Researcher: The target is a DUF559 domain-containing protein from Labrys: MEDPRPYRYSSRKFARERRRLMTKSESMLWWELRSGGVGVKFRRQMPIGPYTVDFASHEVALVVEVDGRTHENEEAAAYDRERQAWLERQGWRVLRLPDDLVIGSLQLAVDRIKAPCVRLTK

The starting nanobody, numbered sequentially along its chain, is: QVQLVESGGGLVQAGGSLRLSCAASGYTDGILYTGWFRQAPGKEREGVAAMFESVGLLLYADSVKGRFTISRDKGKNTVYLQMDSLKPEDTATYYCAADYDDPSGRSYEQWGQGTQVTVSS

A model of the two together, with the target as the first chain:
């Protein structure tokens, strides 16, 4: 059985955030999201414009990000605010999940992802 | 690209054991996880166990915890699923799969052909 959806970069016209190795929390979450595990298909480390997001589903226009601890400085915080605002202007909903929620309560994290997926489907 | 070949399936009595092997070849440097999945007739495919080696993470389905163990051969690209205390409900086609990045950064999910495990009561 083949997965008919090989990953694609969204555009080669944009300078992009470099893809990074997935953390433990991201790996735990991906195990639940893979192969349509929440009712819609997600891609990991998906390029959207100039950014690379942890997980995204085109079917429901949802970006899911696993956030670590608070930012070290204002420059990093400003970058993240601009990044999220840009994604939202392109029509993406952005759900940010705390790292320790994913590690400590994986099913709750998954349930939070499912809620937007159900609401977006007719 | 990665190629996966499963082996080790067969017929076994309830309470018995089997060890499945998944040999990976080709471009294996980008593998995020190697996992085992199973599908019984008329049921949806379900994840059984996964190894995310770079982050030291082993995951198991609740239905197999304590009975199945995922491991790998040191120095080889072979991942194993040791299945102990087998039950008739474990009867399924077992698939090995890998989620990996190719050198260009594209992500893929590769599947093996499957191996049958039948547990008789």
């Amino acid at each position: 059985m083949e997965d008919p959806r090989p990953y694609r970069y969204s555009s080669r016209k944009f300078a992009r955030e470099r893809r990074r190795l997935m953390t433990k929390s991201e790996s735990m979450l991906w195990w639940e999201l893979r192969s349509g595990g929440v009712g819609v298909k997600f891609r990991r480390q998906m390029p959207i414009g100039p950014y690379t997001v942890d997980f995204a589903s085109h079917e429901v226009a949802l970006v899911v990000e696993v956030d670590g601890r608070t930012h070290e400085n204002e420059e990093a915080a400003a970058y993240d605010r601009e990044r999220q605002a840009w994604l939202e202007r392109q029509g993406w909903r952005v759900l940010r999940l705390p790292d320790d929620l994913v590690i400590g309560s994986l099913q709750l994290a998954v349930d939070r992802i499912k809620a937007p997926c159900v609401r977006l489907t007719k | 690209q990665v190629q996966l070949v499963e082996s080790g399936g067969g017929l076994v009595q309830a309470g018995g054991s089997l060890r499945l092997s998944c040999a990976a070849s080709g471009y294996t440097d980008g593998i995020l996880y190697t996992g085992w999945f199973r599908q019984a007739p008329g049921k949806e495919r379900e994840g059984v166990a996964a190894m995310f080696e770079s982050v030291g993470l082993l995951l198991y389905a609740d239905s197999v915890k304590g009975r199945f163990t995922i491991s790998r051969d040191k120095g080889k690209n072979t991942v194993y699923l040791q299945m102990d205390s087998l039950k008739p409900e474990d009867t399924a086609t077992y698939y090995c799969a890998a989620d990996y990045d190719d050198p260009s950064g594209r992500s893929y999910e590769q599947w093996g052909q499957g191996t049958q495990v039948t547990v008789s009561s």

Modeller: All structures and binding outcomes here are computed predictions, with no experiment behind them.

Researcher: What does aspartate in place of Leu32 do in the binder's CDR1?

Modeller: It is predicted to weaken binding. Leucine rests against the target's Met22 and Arg44. Aspartate forms a salt bridge to Arg44, but the pose shifts and the binder's Asp101 loses its own, so the acids may compete.

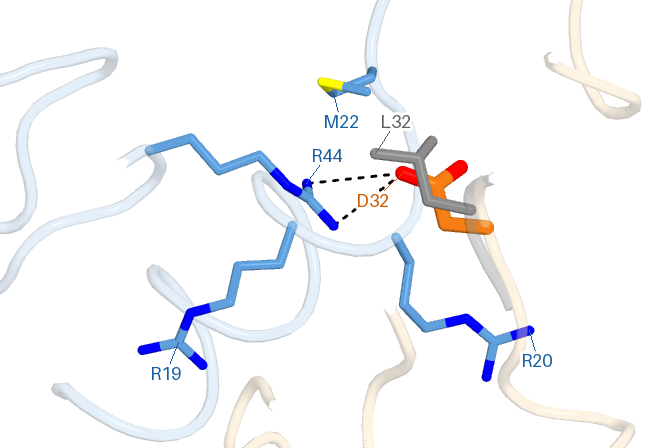
Aspartate (orange) in place of Leu32 (gray), with target Met22 and Arg44 (blue) and the old binder overlaid on the new pose. Only one of the repeated predictions is pictured each time, with dashes for its possible hydrogen bonds; only those that persist from model to model count as bonds in the text.

Researcher: And asparagine in place of Leu32, with leucine in place of Tyr100 in CDR3?

Modeller: This design is expected to be a stronger binder and becomes the template. Asn32 stays against the target's Arg44, and Leu100 makes a backbone hydrogen bond to that arginine, which tyrosine only grazed. Neither edit can be credited alone.

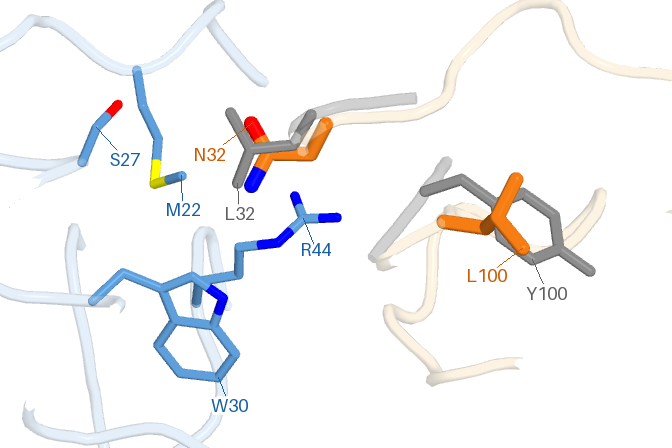
Asparagine in place of Leu32 and leucine in place of Tyr100, with target Met22 and Arg44.

Researcher: What about leucine in place of Phe52, in CDR2?

Modeller: Predicted binding weakens sharply. Phenylalanine lies against the target's Ser27, Trp30 and Trp31. In a shifted pose, leucine meets Ser27 and Met28 but neither tryptophan, suggesting that they favor an aromatic partner.

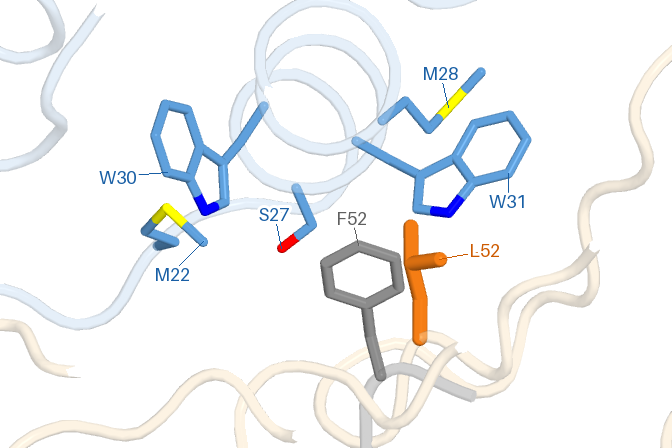
Leucine in place of Phe52, with target Ser27, Met28, Trp30 and Trp31.

Researcher: Asparagine in place of Asp99, in CDR3?

Modeller: That is predicted to weaken binding. The amide keeps the hydrogen bond to the target's Trp30 but loses the salt bridge to Arg44, and the binder's Leu100 loses its backbone bond too. The charge appears to matter.

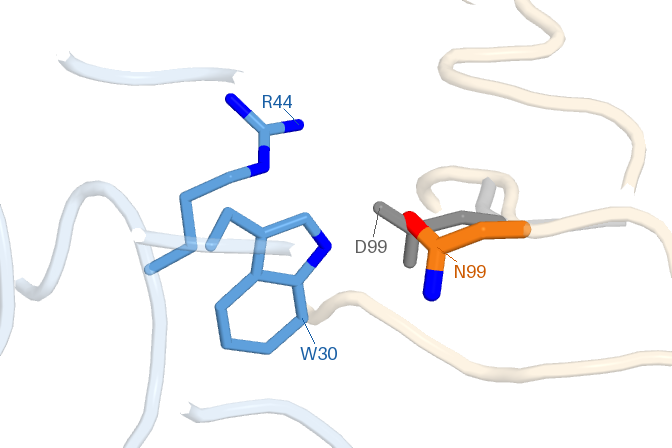
Asparagine in place of Asp99, with target Trp30 and Arg44.

Researcher: How does threonine in place of nearby Asp101 fare?

Modeller: A weaker binder is expected. Aspartate pairs with the target's Arg19 and Arg44, while neutral threonine touches Thr23 in an altered pose. Those salt bridges probably help position the loop.

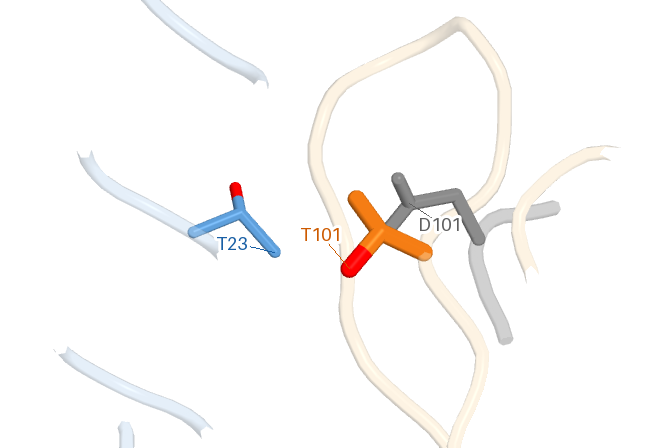
Threonine in place of Asp101, with target Thr23 and the old binder overlaid on the new pose.

Researcher: Histidine in place of Tyr33, in CDR1?

Modeller: It is predicted to weaken binding greatly. Tyrosine spans Trp30, Trp31 and Arg34 on the target's helix. Histidine only brushes Met22 and Arg34 as the binder moves, perhaps being too small and polar to cover the tryptophans.

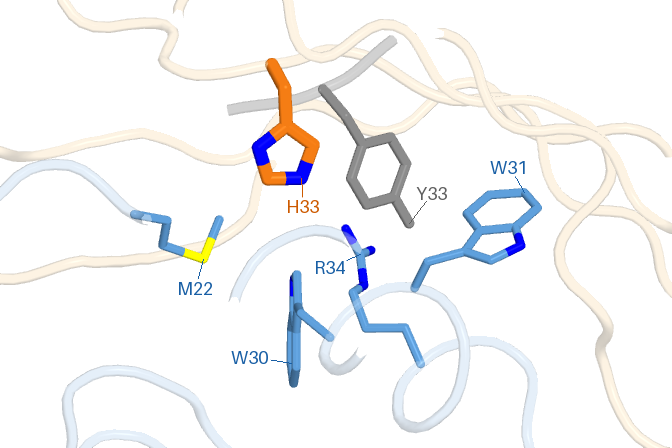
Histidine in place of Tyr33, with target Trp30, Trp31 and Arg34.

Researcher: What happens with glutamine in place of Phe52?

Modeller: The design is expected to be a much weaker binder. It has no reliable pose, so its contacts are unknown, but a flexible amide is plausibly a poor substitute for a ring against the target's tryptophans.

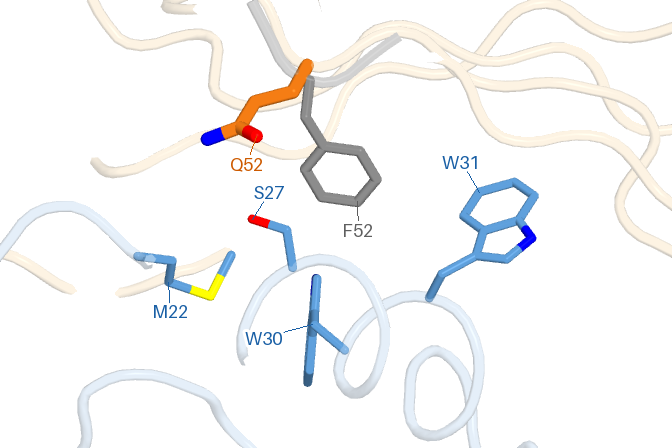
Glutamine in place of Phe52, overlaid on the template's pose, with target Ser27, Trp30 and Trp31.

Researcher: Aspartate in place of Asn32, together with serine in place of Tyr33?

Modeller: The pair is predicted to weaken binding. Asp32 gains a salt bridge to the target's Arg44, but Ser33 leaves both tryptophans and scarcely reaches Arg34. The lost ring may outweigh the new bridge, though the effects are not separated.

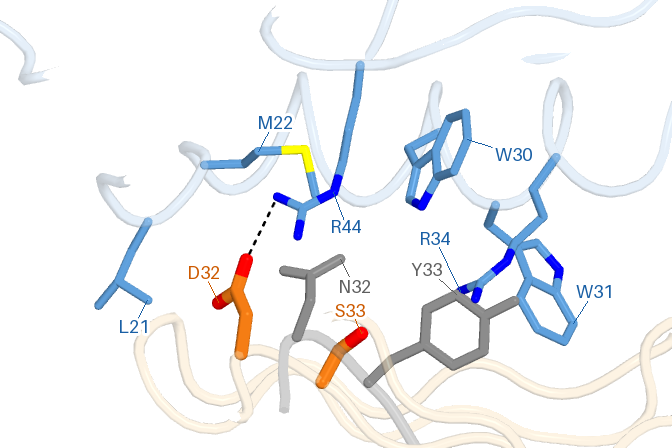
Aspartate in place of Asn32 and serine in place of Tyr33, with target Trp30, Trp31, Arg34 and Arg44.

Researcher: And asparagine in place of Phe52?

Modeller: Far weaker binding is predicted, with no dependable placement. Like glutamine, asparagine lacks the broad nonpolar face that the target's tryptophans seem to need.

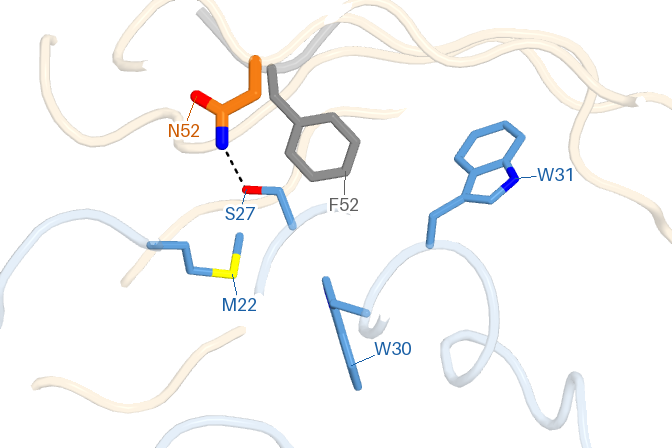
Asparagine in place of Phe52, with target Ser27, Trp30 and Trp31.

Researcher: Proline in place of Glu109, in CDR3?

Modeller: This is predicted to weaken binding severely. Glutamate hydrogen-bonds to the target's Ser35, whereas the proline design cannot be placed with confidence. Proline removes the carboxylate and restricts the backbone, and either could be responsible.

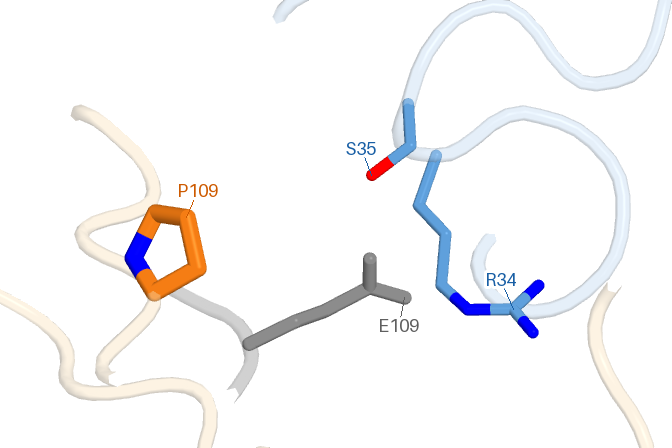
Proline in place of Glu109, with target Arg34 and Ser35.

Researcher: What about tyrosine in place of Phe52 and histidine in place of Leu59, both in CDR2?

Modeller: A much weaker binder is expected, and its pose is uncertain. In the template, both positions touch the target's Trp31, with Leu59 also reaching target Met28. Added polarity may suit this greasy patch poorly, but neither edit can be singled out.

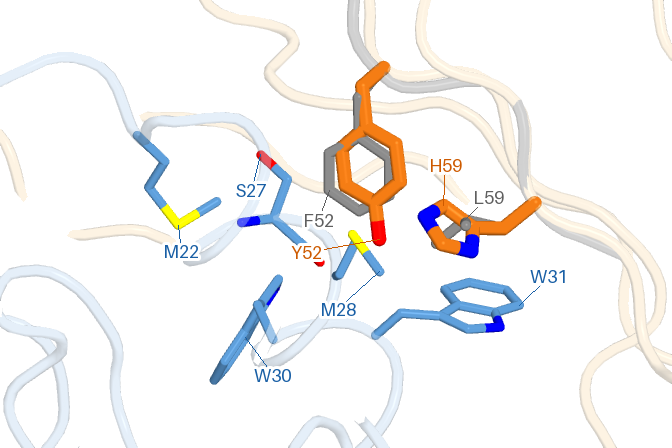
Tyrosine in place of Phe52 and histidine in place of Leu59, overlaid on the template's pose, with target Met28, Trp30 and Trp31.

Researcher: Tryptophan in place of Tyr33?

Modeller: It is predicted to weaken binding greatly. The larger ring keeps the target's Trp31 and Arg34 but loses Trp30, and the binder's Leu100 and Ser107 lose their contacts with target Arg44. Its bulk may disturb CDR3.

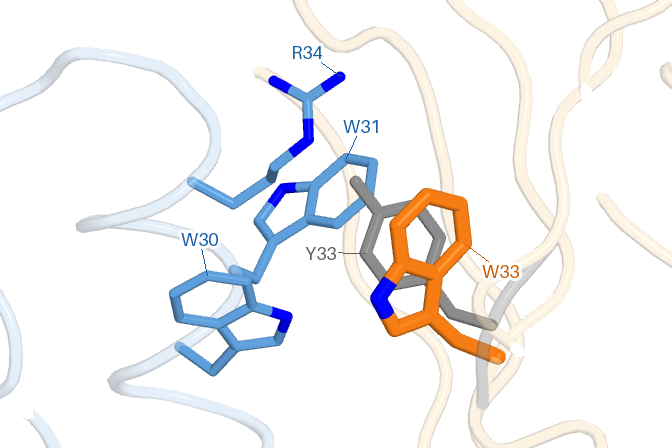
Tryptophan in place of Tyr33, with target Trp30, Trp31 and Arg34.

Researcher: And tryptophan in place of Asp99?

Modeller: That design is expected to be a far weaker binder. No trustworthy pose emerges. A bulky neutral ring probably cannot replace a small acid linking the target's Trp30 and Arg44.

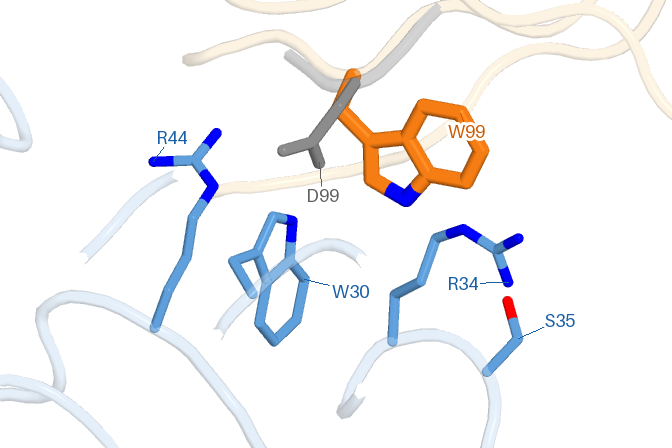
Tryptophan in place of Asp99, overlaid on the template's pose, with target Trp30 and Arg44.

Researcher: Serine in place of Ala50 in CDR2, plus glutamate in place of Asp99?

Modeller: Together they are predicted to weaken binding sharply, leaving the pose unresolved. Serine adds a hydroxyl where alanine meets the target's Trp31, and glutamate lengthens the acid facing Trp30 and Arg44. Either might spoil a close fit.

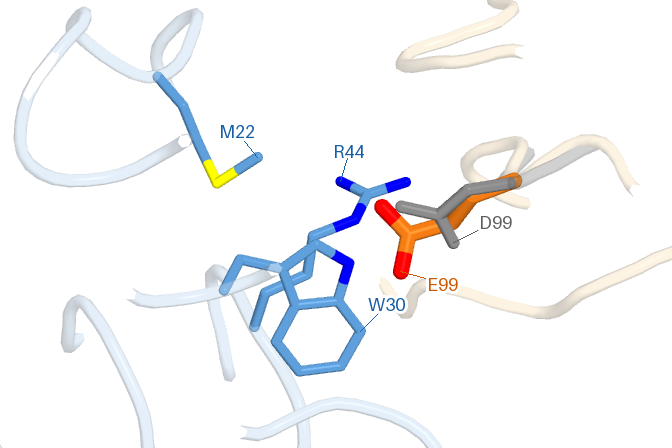
Glutamate in place of Asp99, overlaid on the template's pose, with target Trp30 and Arg44.

Researcher: What does glutamine in place of Ser107 do in CDR3?

Modeller: It is predicted to strengthen binding, and this design becomes the template. Both residues lie against the target's Arg44. Elsewhere, framework Gly47 gains a backbone-to-backbone hydrogen bond with target Ser35, while the binder's Tyr33 leaves Arg34 and its Val55 leaves Thr23 and Lys24 on the target. The new bond may help, but the contacts give no clear explanation.

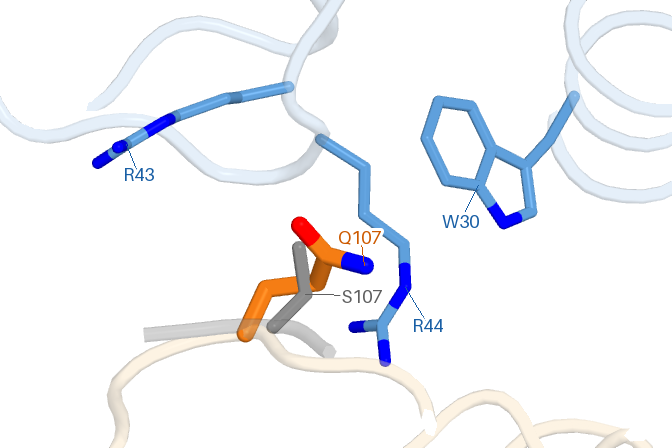
Glutamine in place of Ser107, with target Trp30, Arg43 and Arg44.

Researcher: Lysine in place of Ser54 in CDR2, with serine in place of Pro103 in CDR3?

Modeller: Predicted binding is essentially unchanged, so the template stays. Lys54 adds a contact with the target's Leu21, while position 103 makes no lasting contact either way. Gains elsewhere may offset losses, which include the binder's Gly47 hydrogen bond.

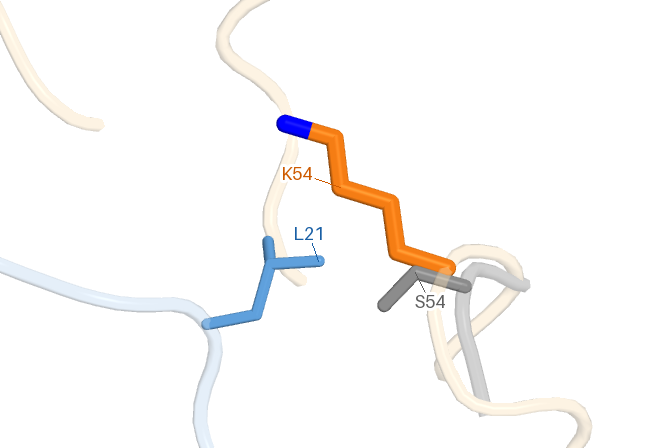
Lysine in place of Ser54, with target Leu21.

Researcher: Isoleucine in place of Leu59, and glycine in place of Asp99?

Modeller: This is expected to be a weaker binder. Isoleucine keeps the target's Trp31 but loses Met28, and glycine gives up the links to Trp30 and Arg44. That fits the other edits at position 99, although both changes may contribute.

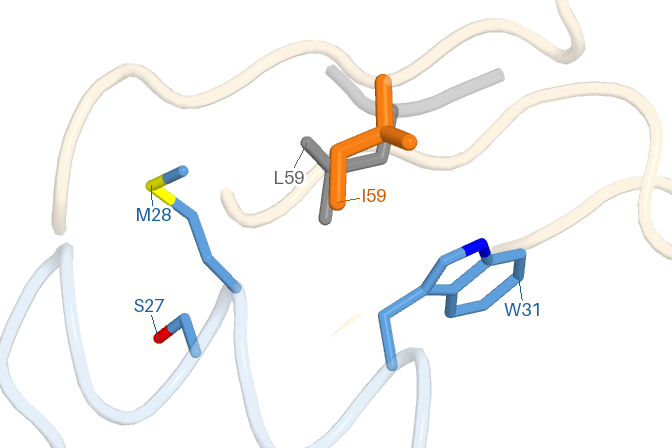
Isoleucine in place of Leu59, with target Met28 and Trp31.

Researcher: Tyrosine in place of Leu57 in CDR2, with aspartate in place of Glu109?

Modeller: They are predicted to weaken binding greatly. Tyrosine retains the target's Lys24 and adds Met28. In this template Glu109 forms a salt bridge with target Arg34, whereas the shorter aspartate only skims Ser35, and the binder's Gly47 bond also disappears. Lost reach is a plausible cause, but tyrosine may share the blame.

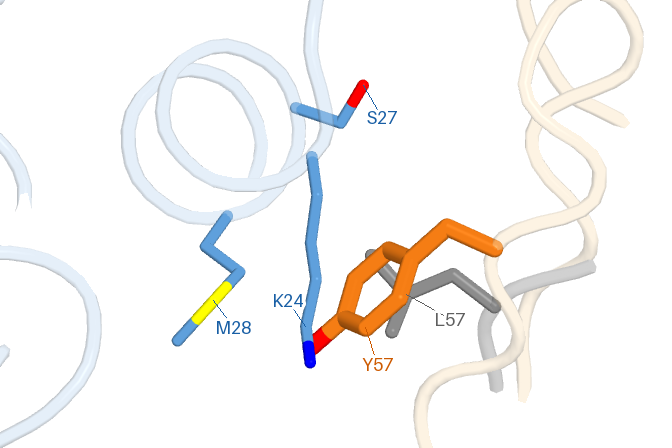
Tyrosine in place of Leu57, with target Lys24, Ser27 and Met28.

Researcher: Which design is best overall?

Modeller: The one with asparagine in place of Leu32, leucine in place of Tyr100 and glutamine in place of Ser107. It is expected to be a much stronger binder than the start, with moderate confidence in its modelled interface: QVQLVESGGGLVQAGGSLRLSCAASGYTDGINYTGWFRQAPGKEREGVAAMFESVGLLLYADSVKGRFTISRDKGKNTVYLQMDSLKPEDTATYYCAADLDDPSGRQYEQWGQGTQVTVSS

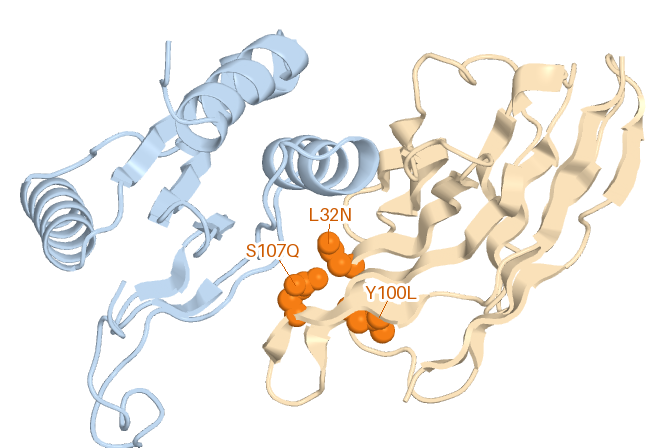
The final complex, with the target pale blue, the binder pale orange and the side chains that differ from the start as orange spheres.

Researcher: So what does this target want from a binder?

Modeller: The predictions favor a closely fitted, largely nonpolar cover for the target's Trp30 and Trp31, built from the binder's Tyr33 and Phe52 rings and supported by Phe37, Ala50 and Leu59. Beside it, they favor acids facing arginines: binder Asp99 and Asp101 at target Arg44, and binder Glu109 at target Arg34. The binder's Asn32, Leu100 and Gln107 surround Arg44 without adding charge.

They disfavor resizing the ring at position 33, putting aliphatic or polar residues at 52, removing the acids at 99 or 101, adding another at 32, and placing proline at 109.